Side-chain swaps in a minibinder against a bacterial PAS domain protein

The starting design was a 64-residue minibinder that rested its third helix and a stretch of loop against the target, a bacterial PAS domain-containing protein. Nothing here was measured in an experiment: the structures and the binding effects are all computational predictions.

Target sequence: MKAEKDLFDIFEKDRSYQYIMKRLLEASMEESYNSIMITEAGPGYPIIYVNPAFSELTGYAPREVMGKSPSILQGPKTDKAVIDRLDTDLARGKVFHGQAINYRKDGSEFMMQWKIAPIRNEKDETTHYLAIQKLVFK

Starting binder: MKEEIRKLHKEIKELGYEYVFVDKNGKVISLEEMLDTASEETLKKVLEIFKLDKEFLERRKAKQ

Computed backbone of the complex, before any changes:
Amino acid sequence: MKAEKDLFDIFEKDRSYQYIMKRLLEASMEESYNSIMITEAGPGYPIIYVNPAFSELTGYAPREVMGKSPSILQGPKTDKAVIDRLDTDLARGKVFHGQAINYRKDGSEFMMQWKIAPIRNEKDETTHYLAIQKLVFK
Amino acid sequence: MKEEIRKLHKEIKELGYEYVFVDKNGKVISLEEMLDTASEETLKKVLEIFKLDKEFLERRKAKQ
């Protein structure tokens, strides 16, 4: 049976994916319906999930971002100090909170406020990141 | 439960949003492959997530 490597088989046998589904449902049921992105924790933070609010906010369809880095949202006015702090916070196992100018698919800029929390497996290893994004009016 | 998920998936696609399902290696898999491999507990969560996603998409379309 080849199924032991199937995504949802892994969710049931690898408790990190159970945590992903739990955290995704919790984020989807927050007071307001938020833009959500999930990435792998490995190099480049490859995107593995976005929700409809993400597509509304950014203009990107899931197929346009899957496997890519969240850095695709960055551009000339994105404050590099915020991005450096993001990297530092995640390397230390912390929740990141920040805001910076990001860019939609059509090139328009928006002030994004977001937080990123690690998703850990049973061995307390970070396997994924959950990001929640909001549009901030200046 | 699976049949309700299929219905929601179709409705969400008609509203302009198409999910990409991936396995742990990043390989794209179908809705049916996901339904065939997921536990009942996982399918319950998928059902609730799809309901919330559909509600959002319907509100967005109504504002257009």
């Amino acid at each position: 049976m080849k199924a032991e490597k199937d995504l949802f088989d892994i969710f049931e046998k690898d408790r990190s994916y159970q945590y992903i589904m739990k955290r995704l449902l919790e984020a989807s049921m927050e007071e307001s319906y938020n833009s959500i992105m999930i990435t792998e924790a490995g190099p480049g933070y490859p995107i593995i999930y976005v929700n409809p609010a993400f597509s509304e906010l950014t203009g990107y369809a899931p197929r346009e971002v899957m496997g890519k880095s969240p850095s695709i949202l960055q551009g000339p006015k994105t404050d590099k100090a915020v991005i450096d702090r993001l990297d530092t916070d995640l390397a230390r196992g912390k929740v990141f909170h920040g805001q910076a100018i990001n860019y939609r698919k059509d090139g328009s800029e928006f002030m994004m406020q977001w937080k990123i929390a690690p998703i850990r497996n049973e061995k307390d290893e970070t396997t994924h990141y959950l990001a929640i994004q909001k549009l901030v009016f200046k | 439960m699976k049949e309700e998920i299929r219905k929601l998936h179709k409705e969400i696609k008609e509203l302009g949003y198409e999910y990409v399902f991936v396995d742990k290696n990043g390989k794209v898999i179908s809705l049916e492959e996901m339904l065939d491999t997921a536990s009942e507990e996982t399918l319950k969560k998928v059902l609730e997530i799809f309901k919330l996603d559909k509600e959002f998409l319907e509100r967005r379309k109504a504002k257009q």

Along the binder's third helix, Lys45, Ile49 and Leu52 followed a target helix from Met21 to Ser28. Binder Asp53 hydrogen-bonded to target Tyr33, binder Phe56 and Leu57 gathered around target Pro52, and binder Arg60 formed a salt bridge with target Glu56.

In the loop, binder Tyr17 lay against target Asn51, Pro52, Ser55 and Pro62, while binder Val20 met target Pro62, Arg63 and Met66. Binder Lys24 and Ile29 reached toward the target's N-terminal end. Every swap below was made in the binder, and each variant was built on and compared with the running best, initially this design.

1. The K24E variant was predicted to bind far less tightly than the starting design. Binder Lys24 had rested against target Ile10, but with glutamate in this loop position, the binder could not be placed reliably. Charge reversal near the target's acidic Glu4, Asp6 and Asp9 may have been responsible, though without a dependable structure that is a guess. Lysine stayed.

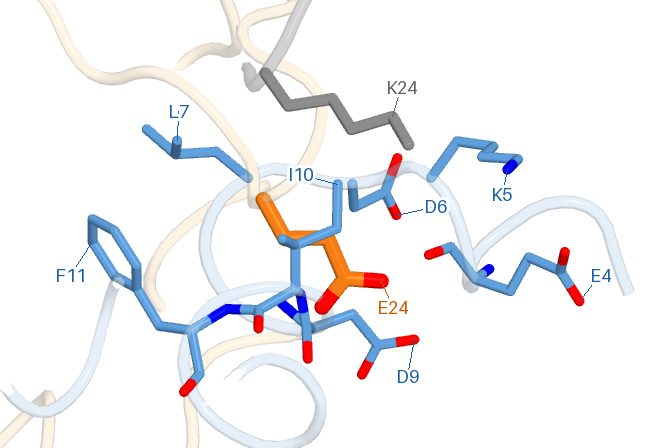
K24E laid onto the earlier design's pose, with the old side chain in gray, the new one in orange and target residues, including Asp6, Asp9 and Ile10, in blue. Dashes in these pictures mark polar contacts in a single prediction; some don't hold up in repeat predictions, and the text doesn't count them.

2. With Y17F+I29T, predicted binding stayed about where it was. Binder Phe17 kept the ring's contacts but, having no hydroxyl, gave up a hydrogen bond to the backbone of target Val50. Binder Thr29 let go of target Leu7, while binder Val22 picked up target Met66. Either the lost contacts mattered little or the changes offset one another. Neither swap was kept.

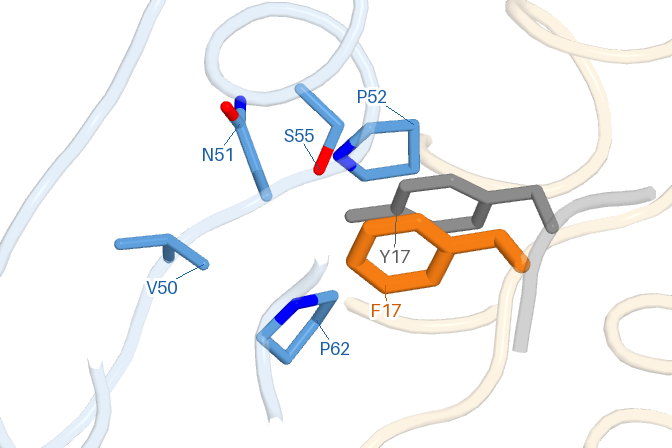
Y17F beside target Val50, Asn51, Pro52, Ser55 and Pro62.

3. When T42N+E48G went into the binder, computed affinity fell. Thr42, in the binder's third helix, had lacked a steady partner, and asparagine only grazed target Phe8, Phe11 and Glu12. Glycine removed binder Glu48's light touch on target Leu25. Both new residues are poor helix formers, so a less stable helix is a plausible cause, though their effects were not separated. The starting design remained the running best.

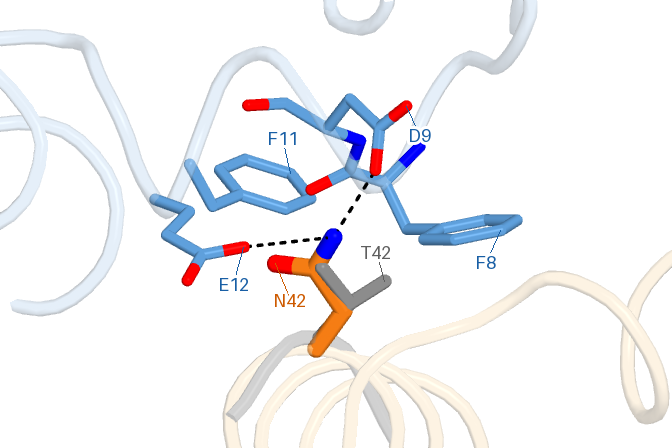
T42N near target Phe8, Asp9, Phe11 and Glu12, with the old binder laid onto the new pose.

4. Variant S39T+K45Y was predicted to be affinity-enhancing. Binder Ser39, in a loop, had only brushed target Glu12. Threonine settled against target Asp14, with a backbone hydrogen bond there and another hydrogen bond to target Gln18. Binder Tyr45 kept lysine's contacts with target Met21, Lys22 and Leu25 and added Gln18. Nearby, binder Glu41, Val46 and Glu48 came up against target Gln18, Met21 and Leu25, respectively. An aromatic ring probably suits this largely nonpolar patch better than a positive charge beside target Lys22, but the credit belonged to the pair. Both swaps entered the running best.

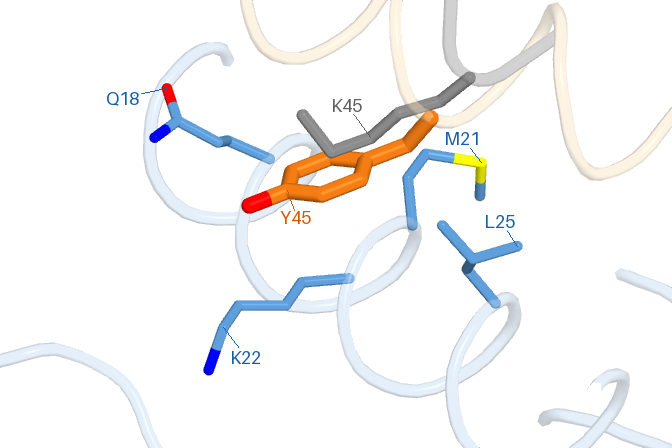
K45Y with target Gln18, Met21, Lys22 and Leu25.

5. The Y17F+R60M variant formed a tighter predicted complex than the running best. Binder Phe17 held the same surface as tyrosine, without the hydrogen bonds to the backbone of target Val50 and Asn51. Binder Met60 still leaned on target Glu56, but the salt bridge was gone. Exposed polar interactions compete with water and can be worth little, which may be why they could be spared, though the contacts did not explain a gain. Both swaps were carried forward.

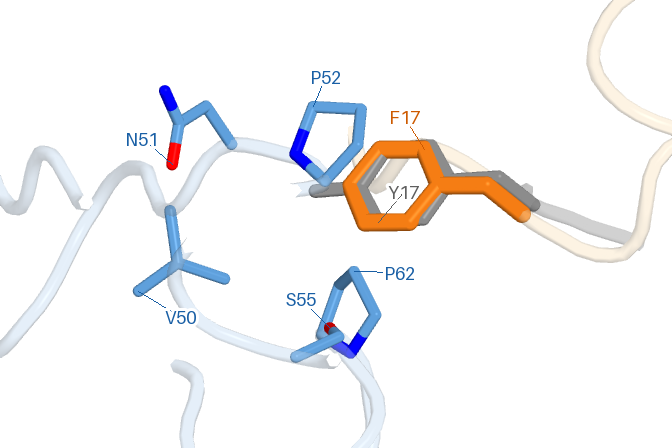
Y17F alongside target Val50, Asn51, Pro52, Ser55 and Pro62.

6. For D23A+T42Q, modelled binding went down sharply. In the running best, the binder's loop residue Asp23 made a backbone hydrogen bond to the target's own Tyr17, whereas alanine made no lasting contact. Binder position 42 traded faint contacts with target Tyr17, Gln18 and Met21 for a faint one with Met1. Binder Leu52 also came away from target Ser28, suggesting a wider shift that either swap could have caused. Both were dropped.

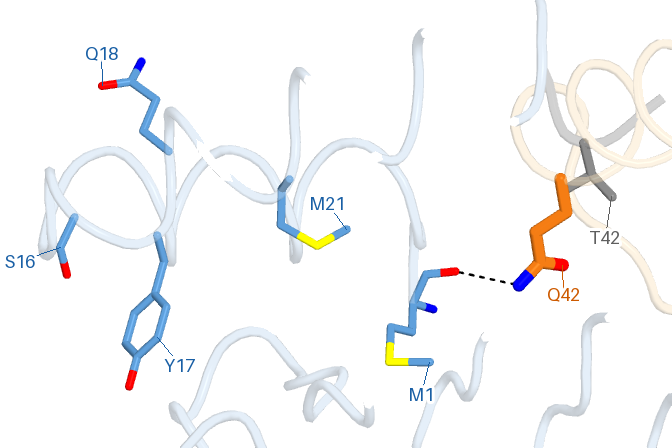
T42Q with target Met1, Ser16, Tyr17, Gln18 and Met21.

7. Putting L57I into the binder lowered its expected affinity. Leucine and isoleucine both touched target Pro52 from the binder's third helix, so the contacts gave no explanation. Isoleucine branches closer to the backbone, which may have suited the helix or the fit against proline less well. Leucine was retained.

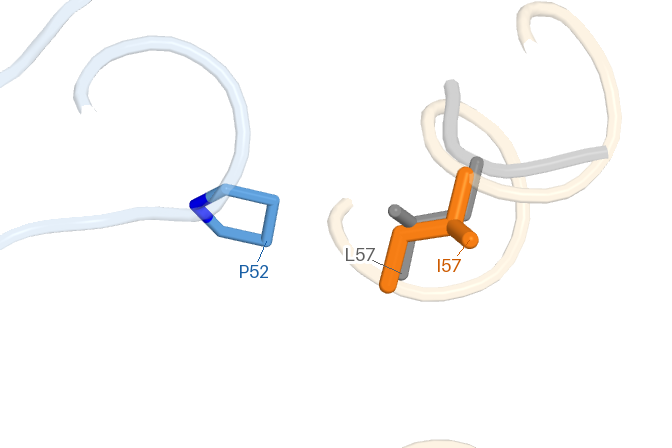
L57I next to target Pro52.

8. Variant T42Q+M60R came out as strongly affinity-lowering in the predictions. Binder Arg60 restored the salt bridge with target Glu56, but binder Gln42 found no steady partner. Binder Asp23 lost its hydrogen bond to target Tyr17, and binder Thr39 lost its packing against target Asp14 and its hydrogen bond to Gln18. These losses clustered around the spot threonine had occupied, casting suspicion on the glutamine, although it was not tested alone. The running best was unchanged.

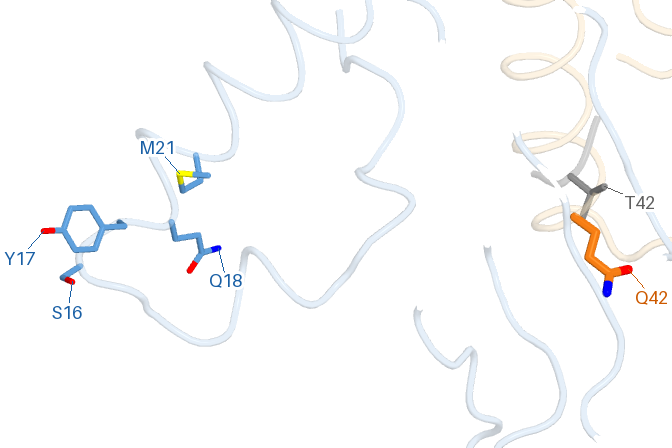
T42Q near target Ser16, Tyr17, Gln18 and Met21.

9. The F17Y variant was predicted to bind about as tightly as the running best. The restored hydroxyl hydrogen-bonded to the backbone of target Val50 and Asn51, and the ring kept the same neighbours. Those bonds apparently added little. Because this undid half of variant 5 at no clear cost, it pointed to R60M as the source of that gain. The binder kept Phe17.

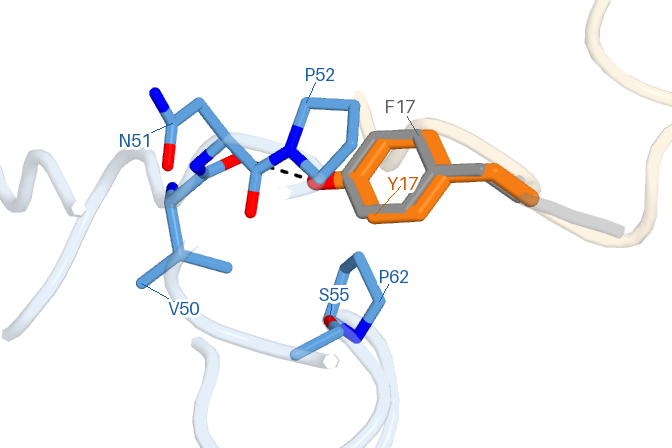
F17Y with target Val50, Asn51, Pro52, Ser55 and Pro62.

10. With V22L, computed binding went up. Both side chains reached from the binder's loop to Ile48, on a target strand, and the longer leucine may have fitted that hydrophobic surface more snugly. There was also an exchange at target Tyr17, which gained contact with binder Thr42 and lost its backbone hydrogen bond with binder Asp23. Leu22 joined the running best.

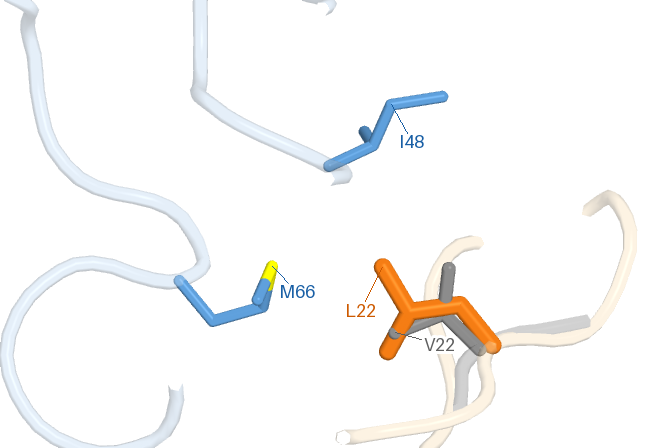
V22L beside target Ile48 and Met66.

11. When V46Y was introduced, predicted affinity dropped. Valine, in the binder's third helix, had only skimmed target Met21, and tyrosine made fuller contact with it. That alone did not explain the loss. Perhaps the large ring was awkward to accommodate between the two helices. The binder kept Val46.

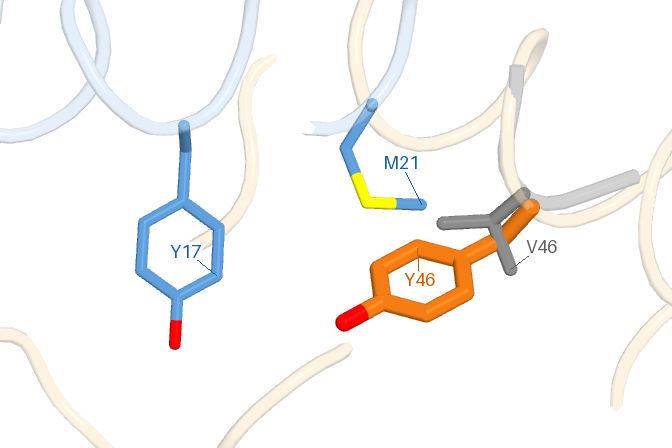
V46Y with target Tyr17 and Met21.

12. Variant E18P was computed to be strongly affinity-lowering. This binder loop position made only glancing contact with target Pro62 both before and after, so the cause probably lay in the backbone. Proline restricts backbone angles and removes an amide hydrogen, which could have strained the loop carrying binder Phe17 and Val20. The swap was discarded.

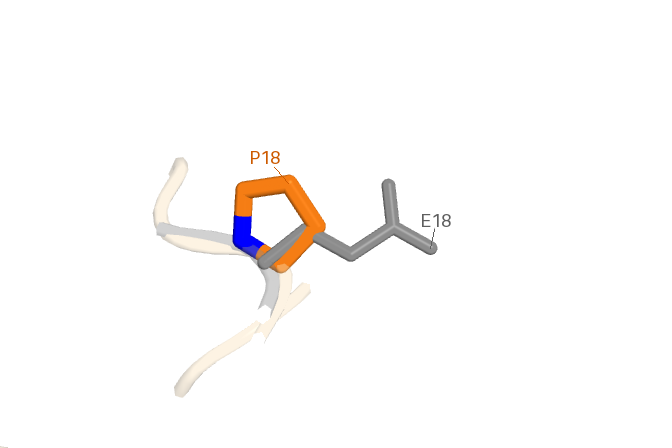
E18P, with no target residue close enough to be drawn.

13. The complex with the T39P+E48I variant was predicted to be much weaker than that with the running best. Proline abolished binder Thr39's contact with target Asp14, while binder Ile48 lay against target Leu25 just as glutamate had. The visible loss was therefore at the proline, which may also have distorted the approach to the third helix, but the pairing left the blame uncertain. Neither swap went forward.

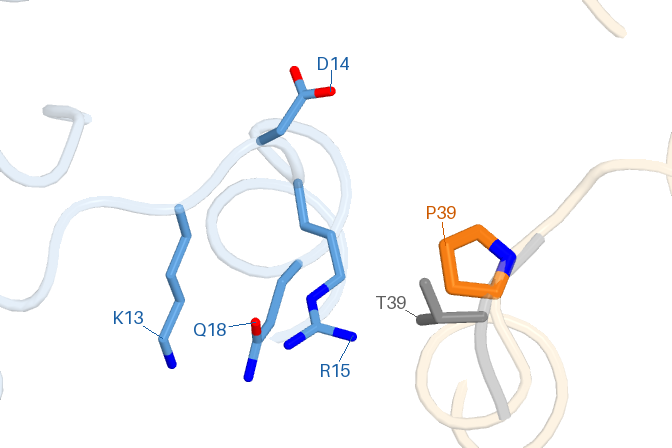
T39P near target Lys13, Asp14, Arg15 and Gln18.

14. For T42F, predicted binding went down. Phenylalanine kept threonine's contact with target Tyr17 and added Met21, and binder Asp23 regained its backbone hydrogen bond to target Tyr17. The contacts thus did not account for the result. Asparagine and glutamine here had also appeared in poorer variants, albeit with other swaps, so the site may prefer threonine's compact shape. Threonine stayed.

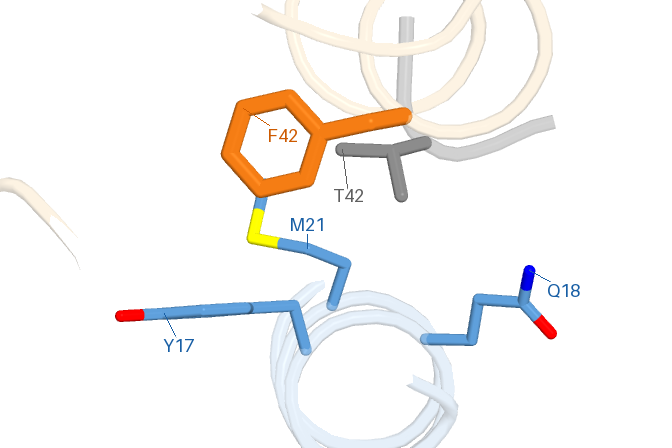
T42F with target Tyr17, Gln18 and Met21.

15. Putting F17W+Y45N into the binder made modelled affinity fall steeply. Binder Trp17 extended to target Val50 and exchanged packing against target Ser55 for a hydrogen bond. Binder Asn45 still reached target Met21 and Leu25 but lost Lys22. Tryptophan may have been too bulky, or small, polar asparagine may have covered the target helix poorly, or both. The running best stood.

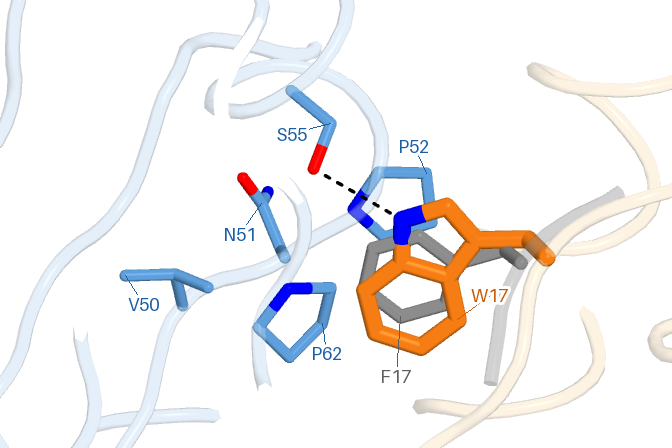
F17W beside target Val50, Asn51, Pro52, Ser55 and Pro62.

16. Variant F17Y+D53M was predicted to be severely affinity-lowering. No reliable bound arrangement emerged, so its contacts could not be read. F17Y alone had been roughly neutral in variant 9, making D53M the likelier cause. Binder Asp53 had sat against target Pro52 and hydrogen-bonded to target Tyr33, a bond that methionine is poorly equipped to replace. Both swaps were left behind.

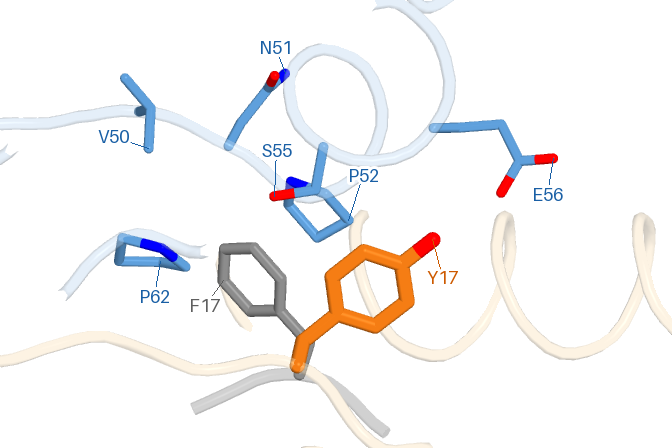
F17Y laid onto the earlier design's pose, near target Val50, Asn51, Pro52, Ser55, Glu56 and Pro62.

17. The Y45M variant was expected to bind less tightly than the running best. Methionine met the same target residues, Met21, Lys22 and Leu25, but binder Glu41, Thr42 and Glu48 lost their contacts with target Gln18, Tyr17 and Leu25, respectively. The broad, rigid tyrosine ring seemed to help seat this whole stretch of helix in a way that a flexible chain did not. Tyrosine was kept.

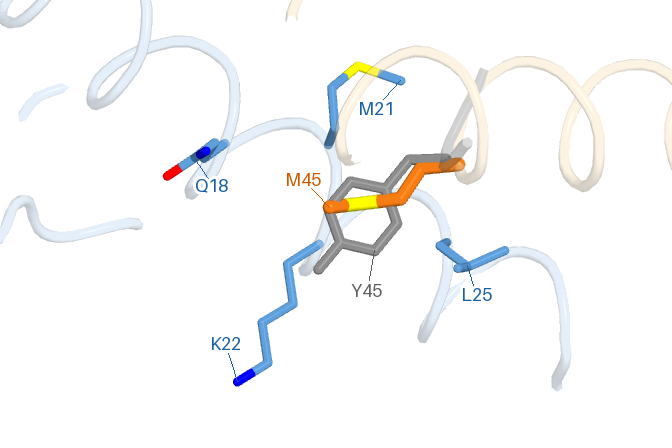
Y45M with target Gln18, Met21, Lys22 and Leu25.

The best design overall was variant 10, carrying Y17F+V22L+S39T+K45Y+R60M. Its predicted binding was far better than that of the starting design, and its interface was modelled with confidence.

Final binder: MKEEIRKLHKEIKELGFEYVFLDKNGKVISLEEMLDTATEETLKYVLEIFKLDKEFLERMKAKQ

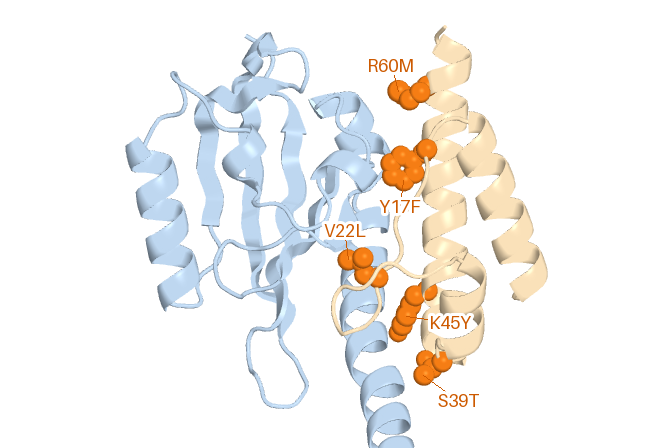
The whole final complex, with the target in pale blue, the binder in pale orange and the side chains that differ from the start as orange spheres.

Against this target, the predictions favor a binder helix that spans two patches. At the target helix running through Met21 and Leu25, they favor tyrosine at binder position 45, supported by nonpolar Ile49 and Leu52 and flanked by Glu41 and Glu48. Compact residues suit the neighbouring binder positions: Thr39, Thr42 and Val46. At the patch around target Tyr33, Pro52 and Glu56, the favored binder offers Asp53 as a hydrogen-bond partner, leucine rather than isoleucine at 57, and methionine rather than arginine at 60. Binder Phe56 sits centrally there, although, like Ile49 and Leu52, it was never varied.

In the binder's loop, the predictions favor either phenylalanine or tyrosine at 17, and leucine at 22 against target Ile48, with the binder's unvaried Tyr19 and Val20 completing the surface. They argue against proline at binder position 18, glutamate at 24 and large aromatic rings at 42 or 46. On the weaker evidence of paired swaps, they also discourage proline at 39, glutamine at 42, a small polar residue at 45 and methionine in place of Asp53. Throughout, side chains that fit the surface and suit the backbone appear to count for more than an extra hydrogen bond or salt bridge.